# Minibinder design against a lipoyl-binding domain-containing protein from Ochrophyta

Target sequence: MFQTIARMSKNITMPRLSPTHTQARIIRLEVSNGDHVVEYDPVFTVECSADLVTPAFRNFPDQKLKMIVETQEEGTITKLETKLLGQWVEVGTNLGVIDDGDPVDGEWMWQAYSTNSNDE

Starting binder sequence: SKKRTLKEILQRAKKRINLRIEELRAQGMKLEDKYIEIKNEITIEGDIVFIATLILHKGEVVNQMFFIYPLLLPGQ

Structure prediction before any mutation:
């Protein structure tokens, strides 16, 4: 009897980093198709719409924070939407796939942290 | 993506925050433990937990972090 191991996957989606966050753009891809990633590996750096934080946490009203986004998933990066590099997209937009062997398909989990300003 | 209790979620976030502080030190920040303050704002939307974190040193924000975790609800 011939058996094929089915690959399971998670969708890489533009992160909704806060309940009010609506849009972001990739300013740098940290991975390429075929790369293996593990938990905490950076996947991309994004610029986030100002609604990520309340005005009290902005240096000026429409400040857009830059965030490094890390995966909580382990697997192989595929199907990166490289054409979307630099383009503003809605949170939830599909950006690629992590082939992770997990029997439940779904959206990836992630965490993010601000980059330090190069002006400092 | 494994669903976790709120306690497990907070423990995972705390671990990553501590690691982030060490990363900032490795990048050259002079972060003295006695002046570090962590402020978390936690929002629960159905079965999703959002955590917004400020890392402060001597009253100034030195980093912001955001976490999302799937929440294990009672009876699941």
């Amino acid at each position: 009897m011939f058996q094929t191991i089915a690959r399971m996957s998670k969708n890489i989606t533009m992160p909704r980093l806060s309940p009010t966050h609506t849009q972001a753009r990739i300013i740098r891809l940290e991975v390429s198709n075929g790369d293996h990633v593990v938990e905490y590996d950076p996947v991309f750096t994004v610029e986030c719409s100002a609604d990520l934080v309340t005005p009290a946490f902005r240096n000026f009203p429409d400040q857009k924070l830059k965030m490094i986004v890390e995966t909580q998933e382990e697997g192989t990066i595929t199907k990166l939407e490289t054409k979307l590099l630099g383009q503003w997209v809605e949170v939830g937009t599909n950006l690629g796939v992590i082939d992770d062997g997990d029997p439940v398909d779904g959206e990836w989990m992630w965490q993010a942290y601000s980059t330090n300003s190069n002006d400092e | 993506s494994k669903k976790r209790t709120l306690k497990e979620i907070l423990q995972r976030a705390k671990k990553r925050i501590n690691l982030r502080i060490e990363e900032l030190r490795a990048q050259g920040m002079k972060l003295e433990d006695k002046y570090i303050e962590i402020k978390n704002e936690i929002t629960i939307e159905g079965d999703i937990v959002f955590i917004a974190t400020l890392i402060l040193h001597k009253g100034e924000v030195v980093n912001q972090m955001f976490f999302i975790y799937p929440l294990l609800l009672p009876g699941q």

All structures and binding effects here are model predictions, and experiments might show otherwise.

Step 1. R12G and R16M change the binder's first helix, and I68P its third strand. Arg12 and Arg16 form salt bridges with target Glu39 and Glu70 respectively, while Ile68 rests on target Trp110. Predicted affinity falls sharply, and no reliable complex emerges. Lost charge pairs or a strand disrupted by proline could each be responsible.

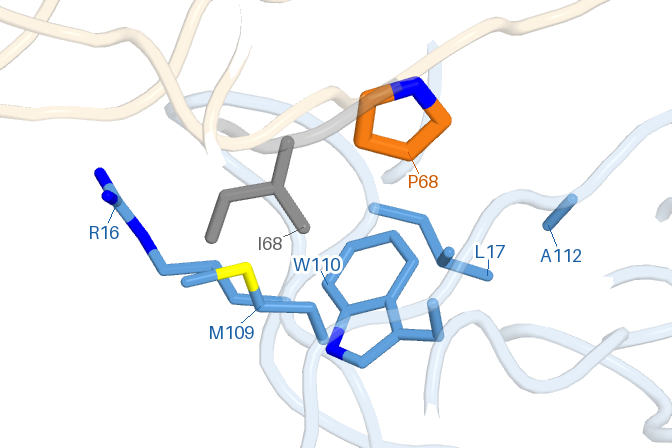
I68P near target Met109, Trp110 and Ala112, with the old side chain gray, the new one orange and target residues blue. In every panel, a dashed line is a polar contact in that particular model; the text goes by what most predictions agree on, which may be fewer bonds.

Step 2. R16P replaces the helix arginine that lies against target Tyr40 and pairs with Glu70. The change is expected to hurt badly, and the binder cannot be placed with confidence. Proline removes the charge and, lacking a backbone NH, probably distorts the helix too.

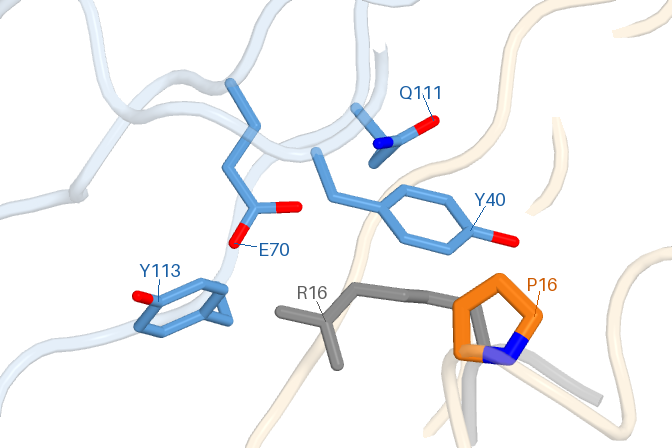
R16P laid onto the earlier pose, beside target Tyr40 and Glu70.

Step 3. L24P alters a first-helix leucine that has no stable contact with the target. The modelled interaction gets much weaker, leaving the binding mode uncertain. The likely cause is damage to the helix that presents the neighbouring arginines.

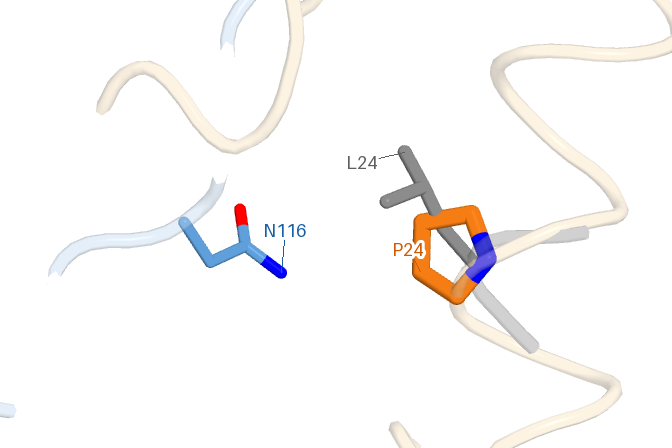
L24P laid onto the earlier pose, near target Asn116.

Step 4. R16W and E23L in the helix accompany M29I in a loop. Arg16 pairs with target Glu70, Glu23 sits close to that same negative charge, and Met29 has no lasting partner. The set is predicted to be strongly deleterious and gives no dependable pose. Any relief of charge repulsion may be outweighed by losing the salt bridge.

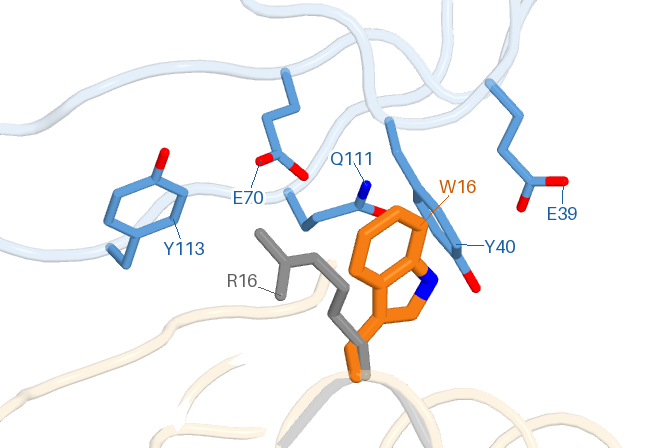
R16W laid onto the earlier pose, among target Tyr40, Glu70 and Tyr113.

Step 5. R12N, R20F and P70I change two helix arginines and a third-strand proline, which contact target Glu39, Tyr113 and Met109 respectively. Predicted affinity falls steeply. With no trustworthy complex to inspect, the loss cannot be assigned to one change.

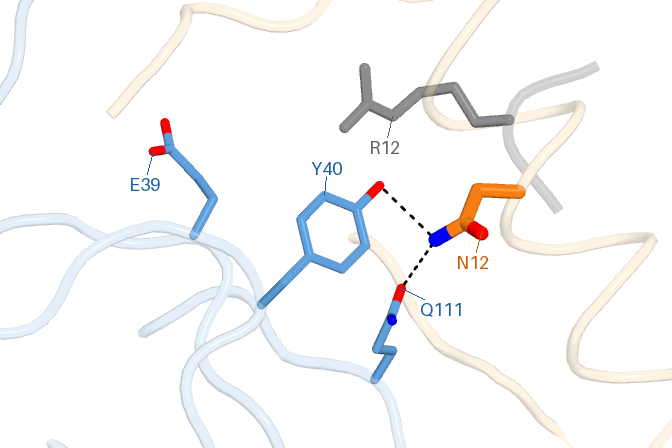
R12N with target Glu39, Tyr40 and Gln111.

Step 6. R20L replaces the helix arginine lying against target Tyr113. The modelled interaction gets far weaker, and the binder's placement becomes uncertain. Hydrophobicity alone seems a poor substitute for arginine's long reach and flat, charged tip, which suits an aromatic ring.

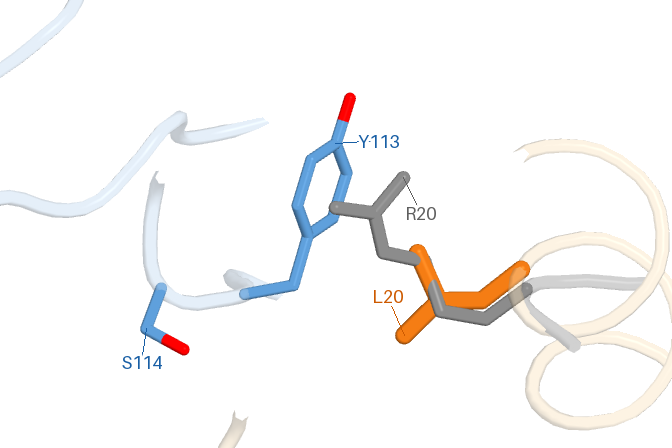
R20L laid onto the earlier pose, beside target Tyr113 and Ser114.

Step 7. Q64L changes a third-strand residue whose backbone hydrogen-bonds to target Ser114. Predicted affinity rises, and this variant replaces the starting design as the parent sequence. Leu64 keeps those bonds, binder Ile68 gains a backbone bond with target Trp110, and binder Phe66 reaches target Ser18. Leucine may suit the largely nonpolar surroundings and help the strand settle against the target.

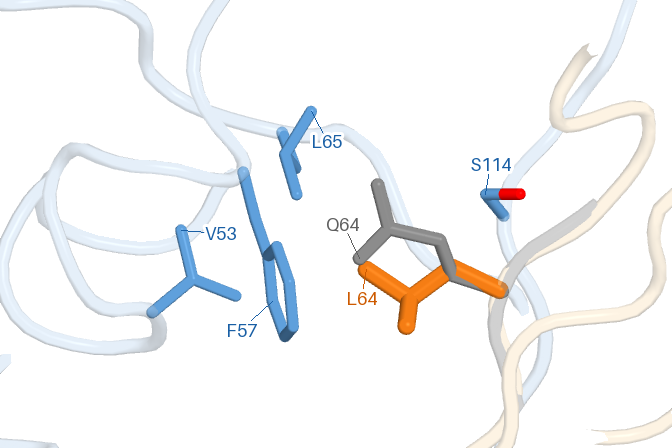
Q64L with target Val53, Phe57, Leu65 and Ser114.

Step 8. M65V, Y69S and P70Y all fall in the third strand. Met65 touches target Tyr113, Tyr69 hydrogen-bonds to target Gln72, and both Tyr69 and Pro70 contact target Met109. Together the changes are expected to hurt greatly. No reliable pose results, perhaps because the shorter side chains at 65 and 69 give up packing.

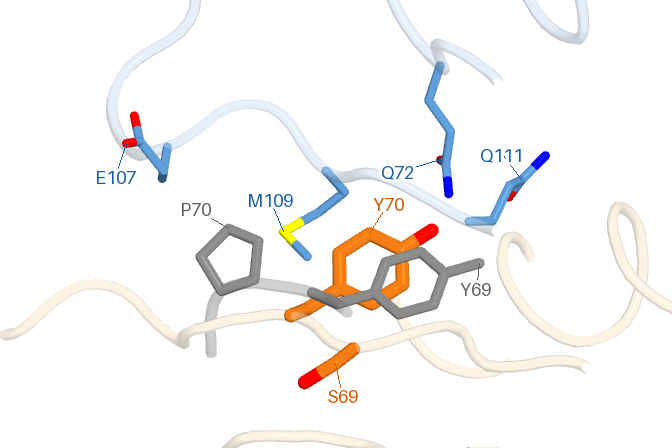
P70Y and Y69S laid onto the earlier pose, near target Gln72 and Met109.

Step 9. R20E reverses the charge of the helix residue resting on target Tyr113. Predicted affinity falls a long way. The binder docks differently, and Glu20 finds no consistent partner. A carboxylate is probably ill suited to the electron-rich face of tyrosine.

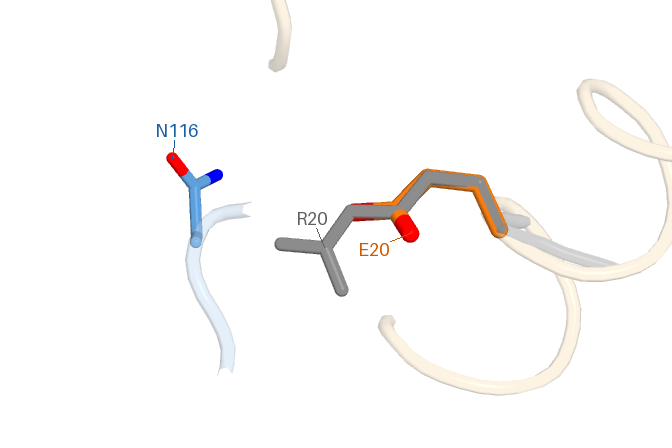
R20E near target Asn116, with the old binder laid onto the new pose.

Step 10. R12N in the helix joins L64S and Y69I in the third strand. In the parent sequence, Arg12 contacts target Glu39 and Gln72, Leu64 pairs with target Ser114, and Tyr69 touches target Gln72 and Met109. The combination is predicted to be highly deleterious. In a different pose, Asn12, Ser64 and Ile69 meet target Tyr40, Asn116 and Gln111 respectively, suggesting that the original strand pairing is lost.

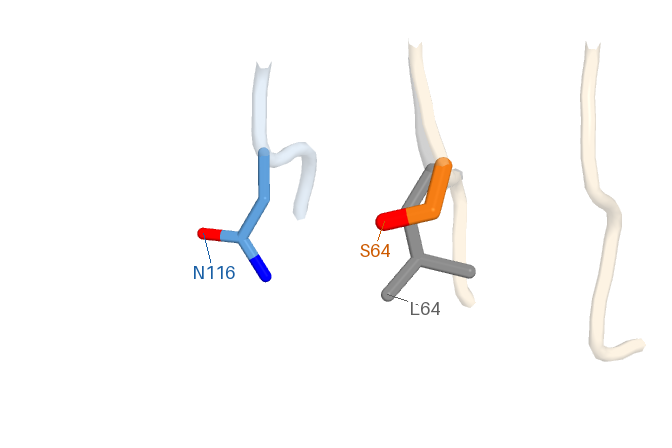
L64S beside target Asn116, with the old binder laid onto the new pose.

Step 11. R20W puts an aromatic ring at the helix position that contacts target Tyr113. The modelled interaction gets weaker. Trp20 still lies against that tyrosine, and binder Ser1 picks up contacts with target Glu73 and Met109. The broad ring may preserve some of arginine's packing without supplying its charge.

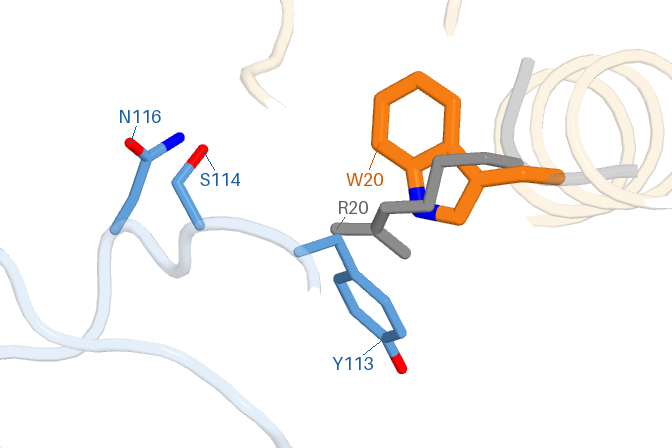
R20W with target Tyr113, Ser114 and Asn116.

Step 12. F66V shrinks a third-strand residue that touches target Leu17, Ser18, Leu52 and Met67 and pairs with the backbone of Ala112. It is predicted to be beneficial and joins the parent sequence. Val66 keeps the backbone bond and sits against target Leu17 and Trp110. Binder Ser1 gains contacts with target Glu73 and Met109, while binder Leu19 leaves target Tyr40. Valine's preference for strands and its compact shape may improve the fit.

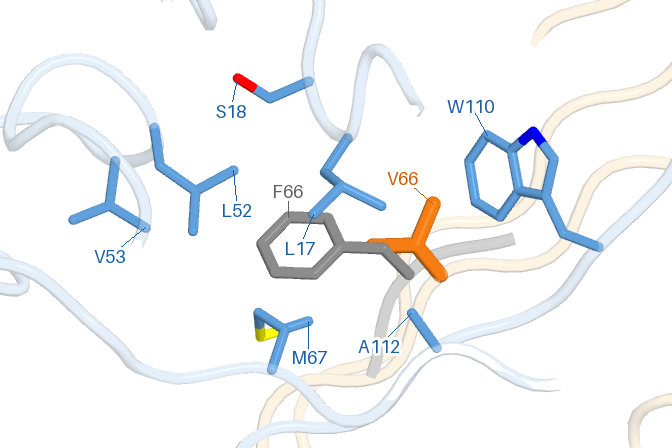
F66V among target Leu17, Leu52, Met67, Trp110 and Ala112.

Step 13. R16K, R20K and L24D alter the helix. Arg16 contacts target Tyr40, Glu70 and Tyr113, Arg20 contacts target Tyr113 and Ser114, and Leu24 only grazes target Asn116. Predicted affinity falls heavily, with no convincing complex. Both positive charges remain, so arginine's shape may matter, though the new aspartate could also contribute.

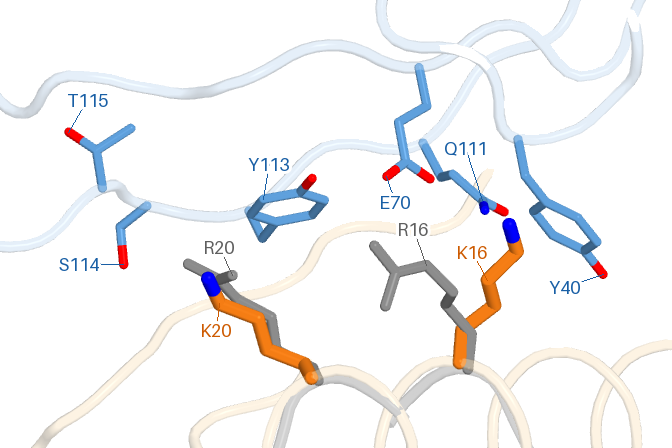
R16K and R20K laid onto the earlier pose, near target Tyr40, Glu70 and Tyr113.

Step 14. I68R replaces a third-strand isoleucine that lies on target Met109 and Trp110 and bonds through its backbone to target Gln72 and Trp110. The change is expected to hurt considerably. Arg68 keeps the Trp110 pairing and adds a salt bridge to target Glu107 and a bond to the Trp108 backbone, while binder Arg16 loses target Tyr113. These contacts do not readily explain so large a loss.

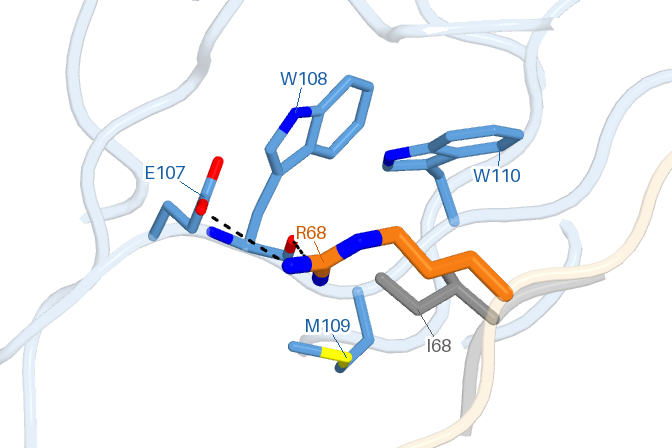
I68R with target Glu107, Trp108, Met109 and Trp110.

Step 15. L64R, V66F and I68V change the strand residues paired with target Ser114, Ala112 and Trp110 respectively. The modelled interaction gets much weaker. The strand slips by two residues, so Phe66 pairs with target Ser114 and Val68 with target Ala112, while Arg64 bonds to target Asn59. These side chains appear to help set the strand's alignment.

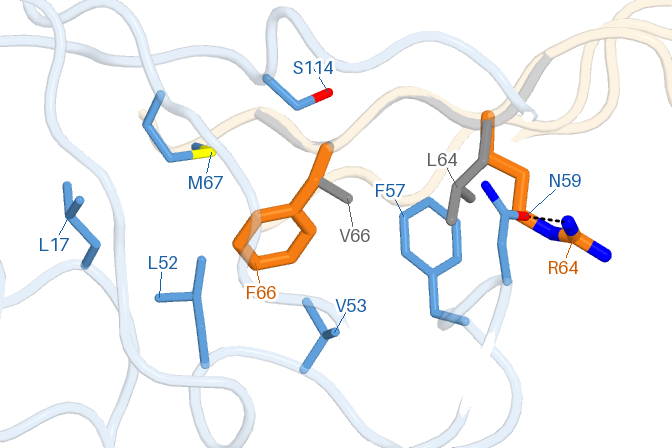
V66F and L64R near target Phe57, Asn59 and Ser114, with the old binder laid onto the new pose.

Step 16. L64R alone replaces the strand leucine that touches target Met67 and pairs with Ser114. It is predicted to be strongly deleterious. The binder adopts another pose, with Arg64 against target Phe57 and bonded to Asn59. A charge is probably poorly accommodated in leucine's nonpolar site, which may also account for part of step 15.

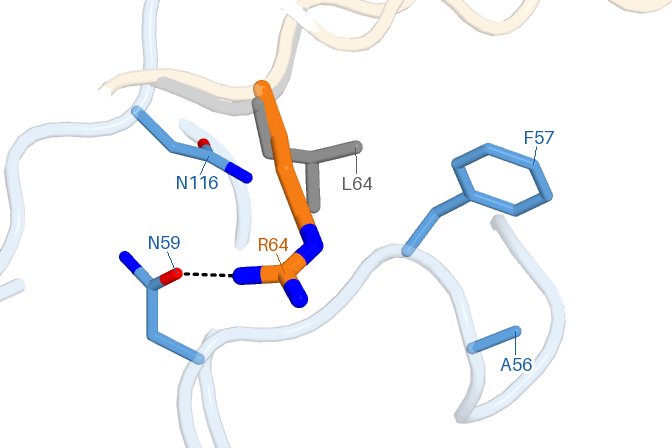
L64R near target Phe57 and Asn59, with the old binder laid onto the new pose.

Step 17. R20K replaces the helix arginine that rests on target Tyr113 and bonds to the Ser114 backbone. Predicted affinity falls markedly. Lys20 keeps the tyrosine contact but loses the hydrogen bond, and binder Phe50 gains a contact with target Leu17. Positive charge alone seems insufficient without arginine's flat, hydrogen-bonding guanidinium group.

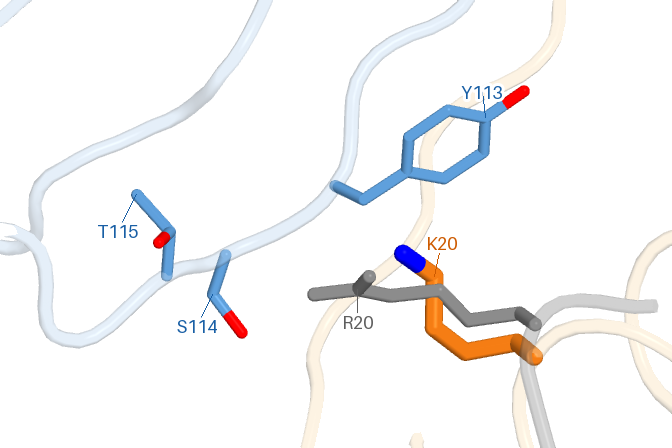
R20K with target Tyr113, Ser114 and Thr115.

Step 18. I48V trims a second-strand residue that contacts target Met109. The change is predicted to be about neutral and is not kept. Val48 only brushes the methionine, suggesting that this contact contributes little.

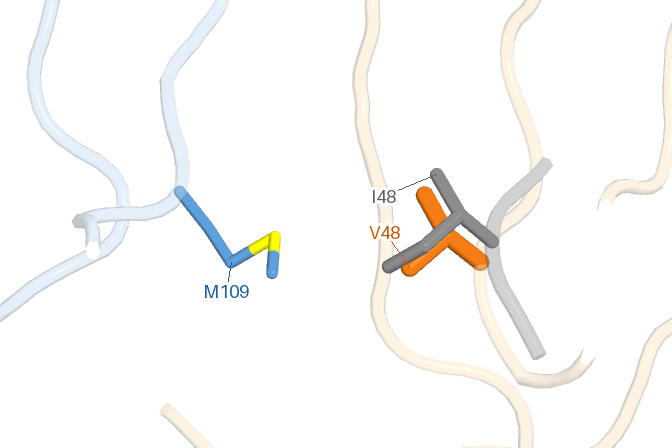
I48V beside target Met109.

Step 19. I17V in the helix comes with I68R and P70Q in the third strand. Ile17 has no persistent target contact, Ile68 touches target Gln72, Met109 and Trp110, and Pro70 rests on target Met109. The modelled interaction gets stronger, and all three changes are kept. Arg68 and Gln70 retain those contacts, Arg68 adds a bond to the target's Trp108 backbone, and Val17 has no steady partner. Since I68R alone lowers predicted affinity, one or both companions must matter. Replacing proline might let the strand adjust, but no variant isolates this.

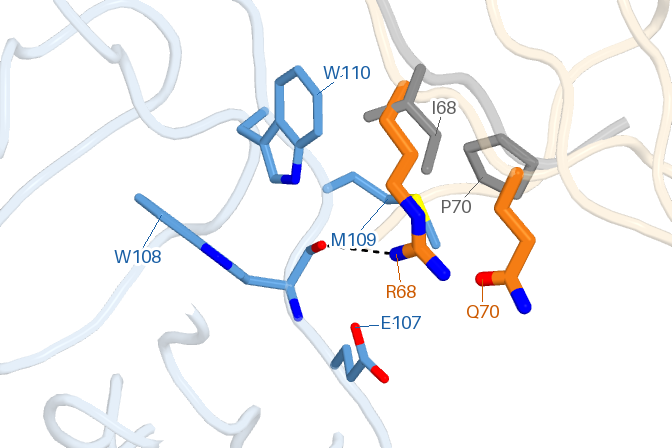
I68R and P70Q with target Glu107, Trp108, Met109 and Trp110.

The best design overall carries I17V, Q64L, F66V, I68R and P70Q. Its complex is modelled with confidence, and its predicted affinity is far above that of the start.

Final binder sequence: SKKRTLKEILQRAKKRVNLRIEELRAQGMKLEDKYIEIKNEITIEGDIVFIATLILHKGEVVNLMVFRYQLLLPGQ

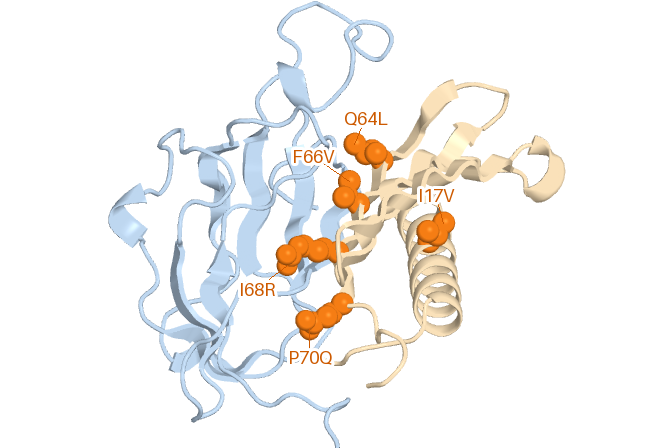
The final complex, with the target pale blue, the binder pale orange and side chains that differ from the start as orange spheres.

Against this target, the predictions favor a binder strand whose positions 64, 66 and 68 pair with the backbone of target Ser114, Ala112 and Trp110. They prefer nonpolar leucine at 64, against target Met67, and compact valine at 66, against target Leu17 and Trp110. Position 68 packs against target Met109 and Trp110 as isoleucine or arginine, with arginine favored only alongside Val17 and Gln70. The alternating binder residues Met65, Phe67 and Tyr69 cover target Tyr113, Gln111 and Gln72, though none is tested alone.

On the helix, the predictions favor arginines at 12, 16 and 20, which in the final model pair with target Glu39, Glu70 and Glu120 respectively. The evidence is clearest for Arg20, which also engages target Tyr113 and Ser114 and which even lysine cannot replace. Arg12 is changed only in combinations, so its role is less certain. The predictions disfavor proline within the helix, arginine at 64, loss of the helix arginines, and changes that push the strand out of alignment.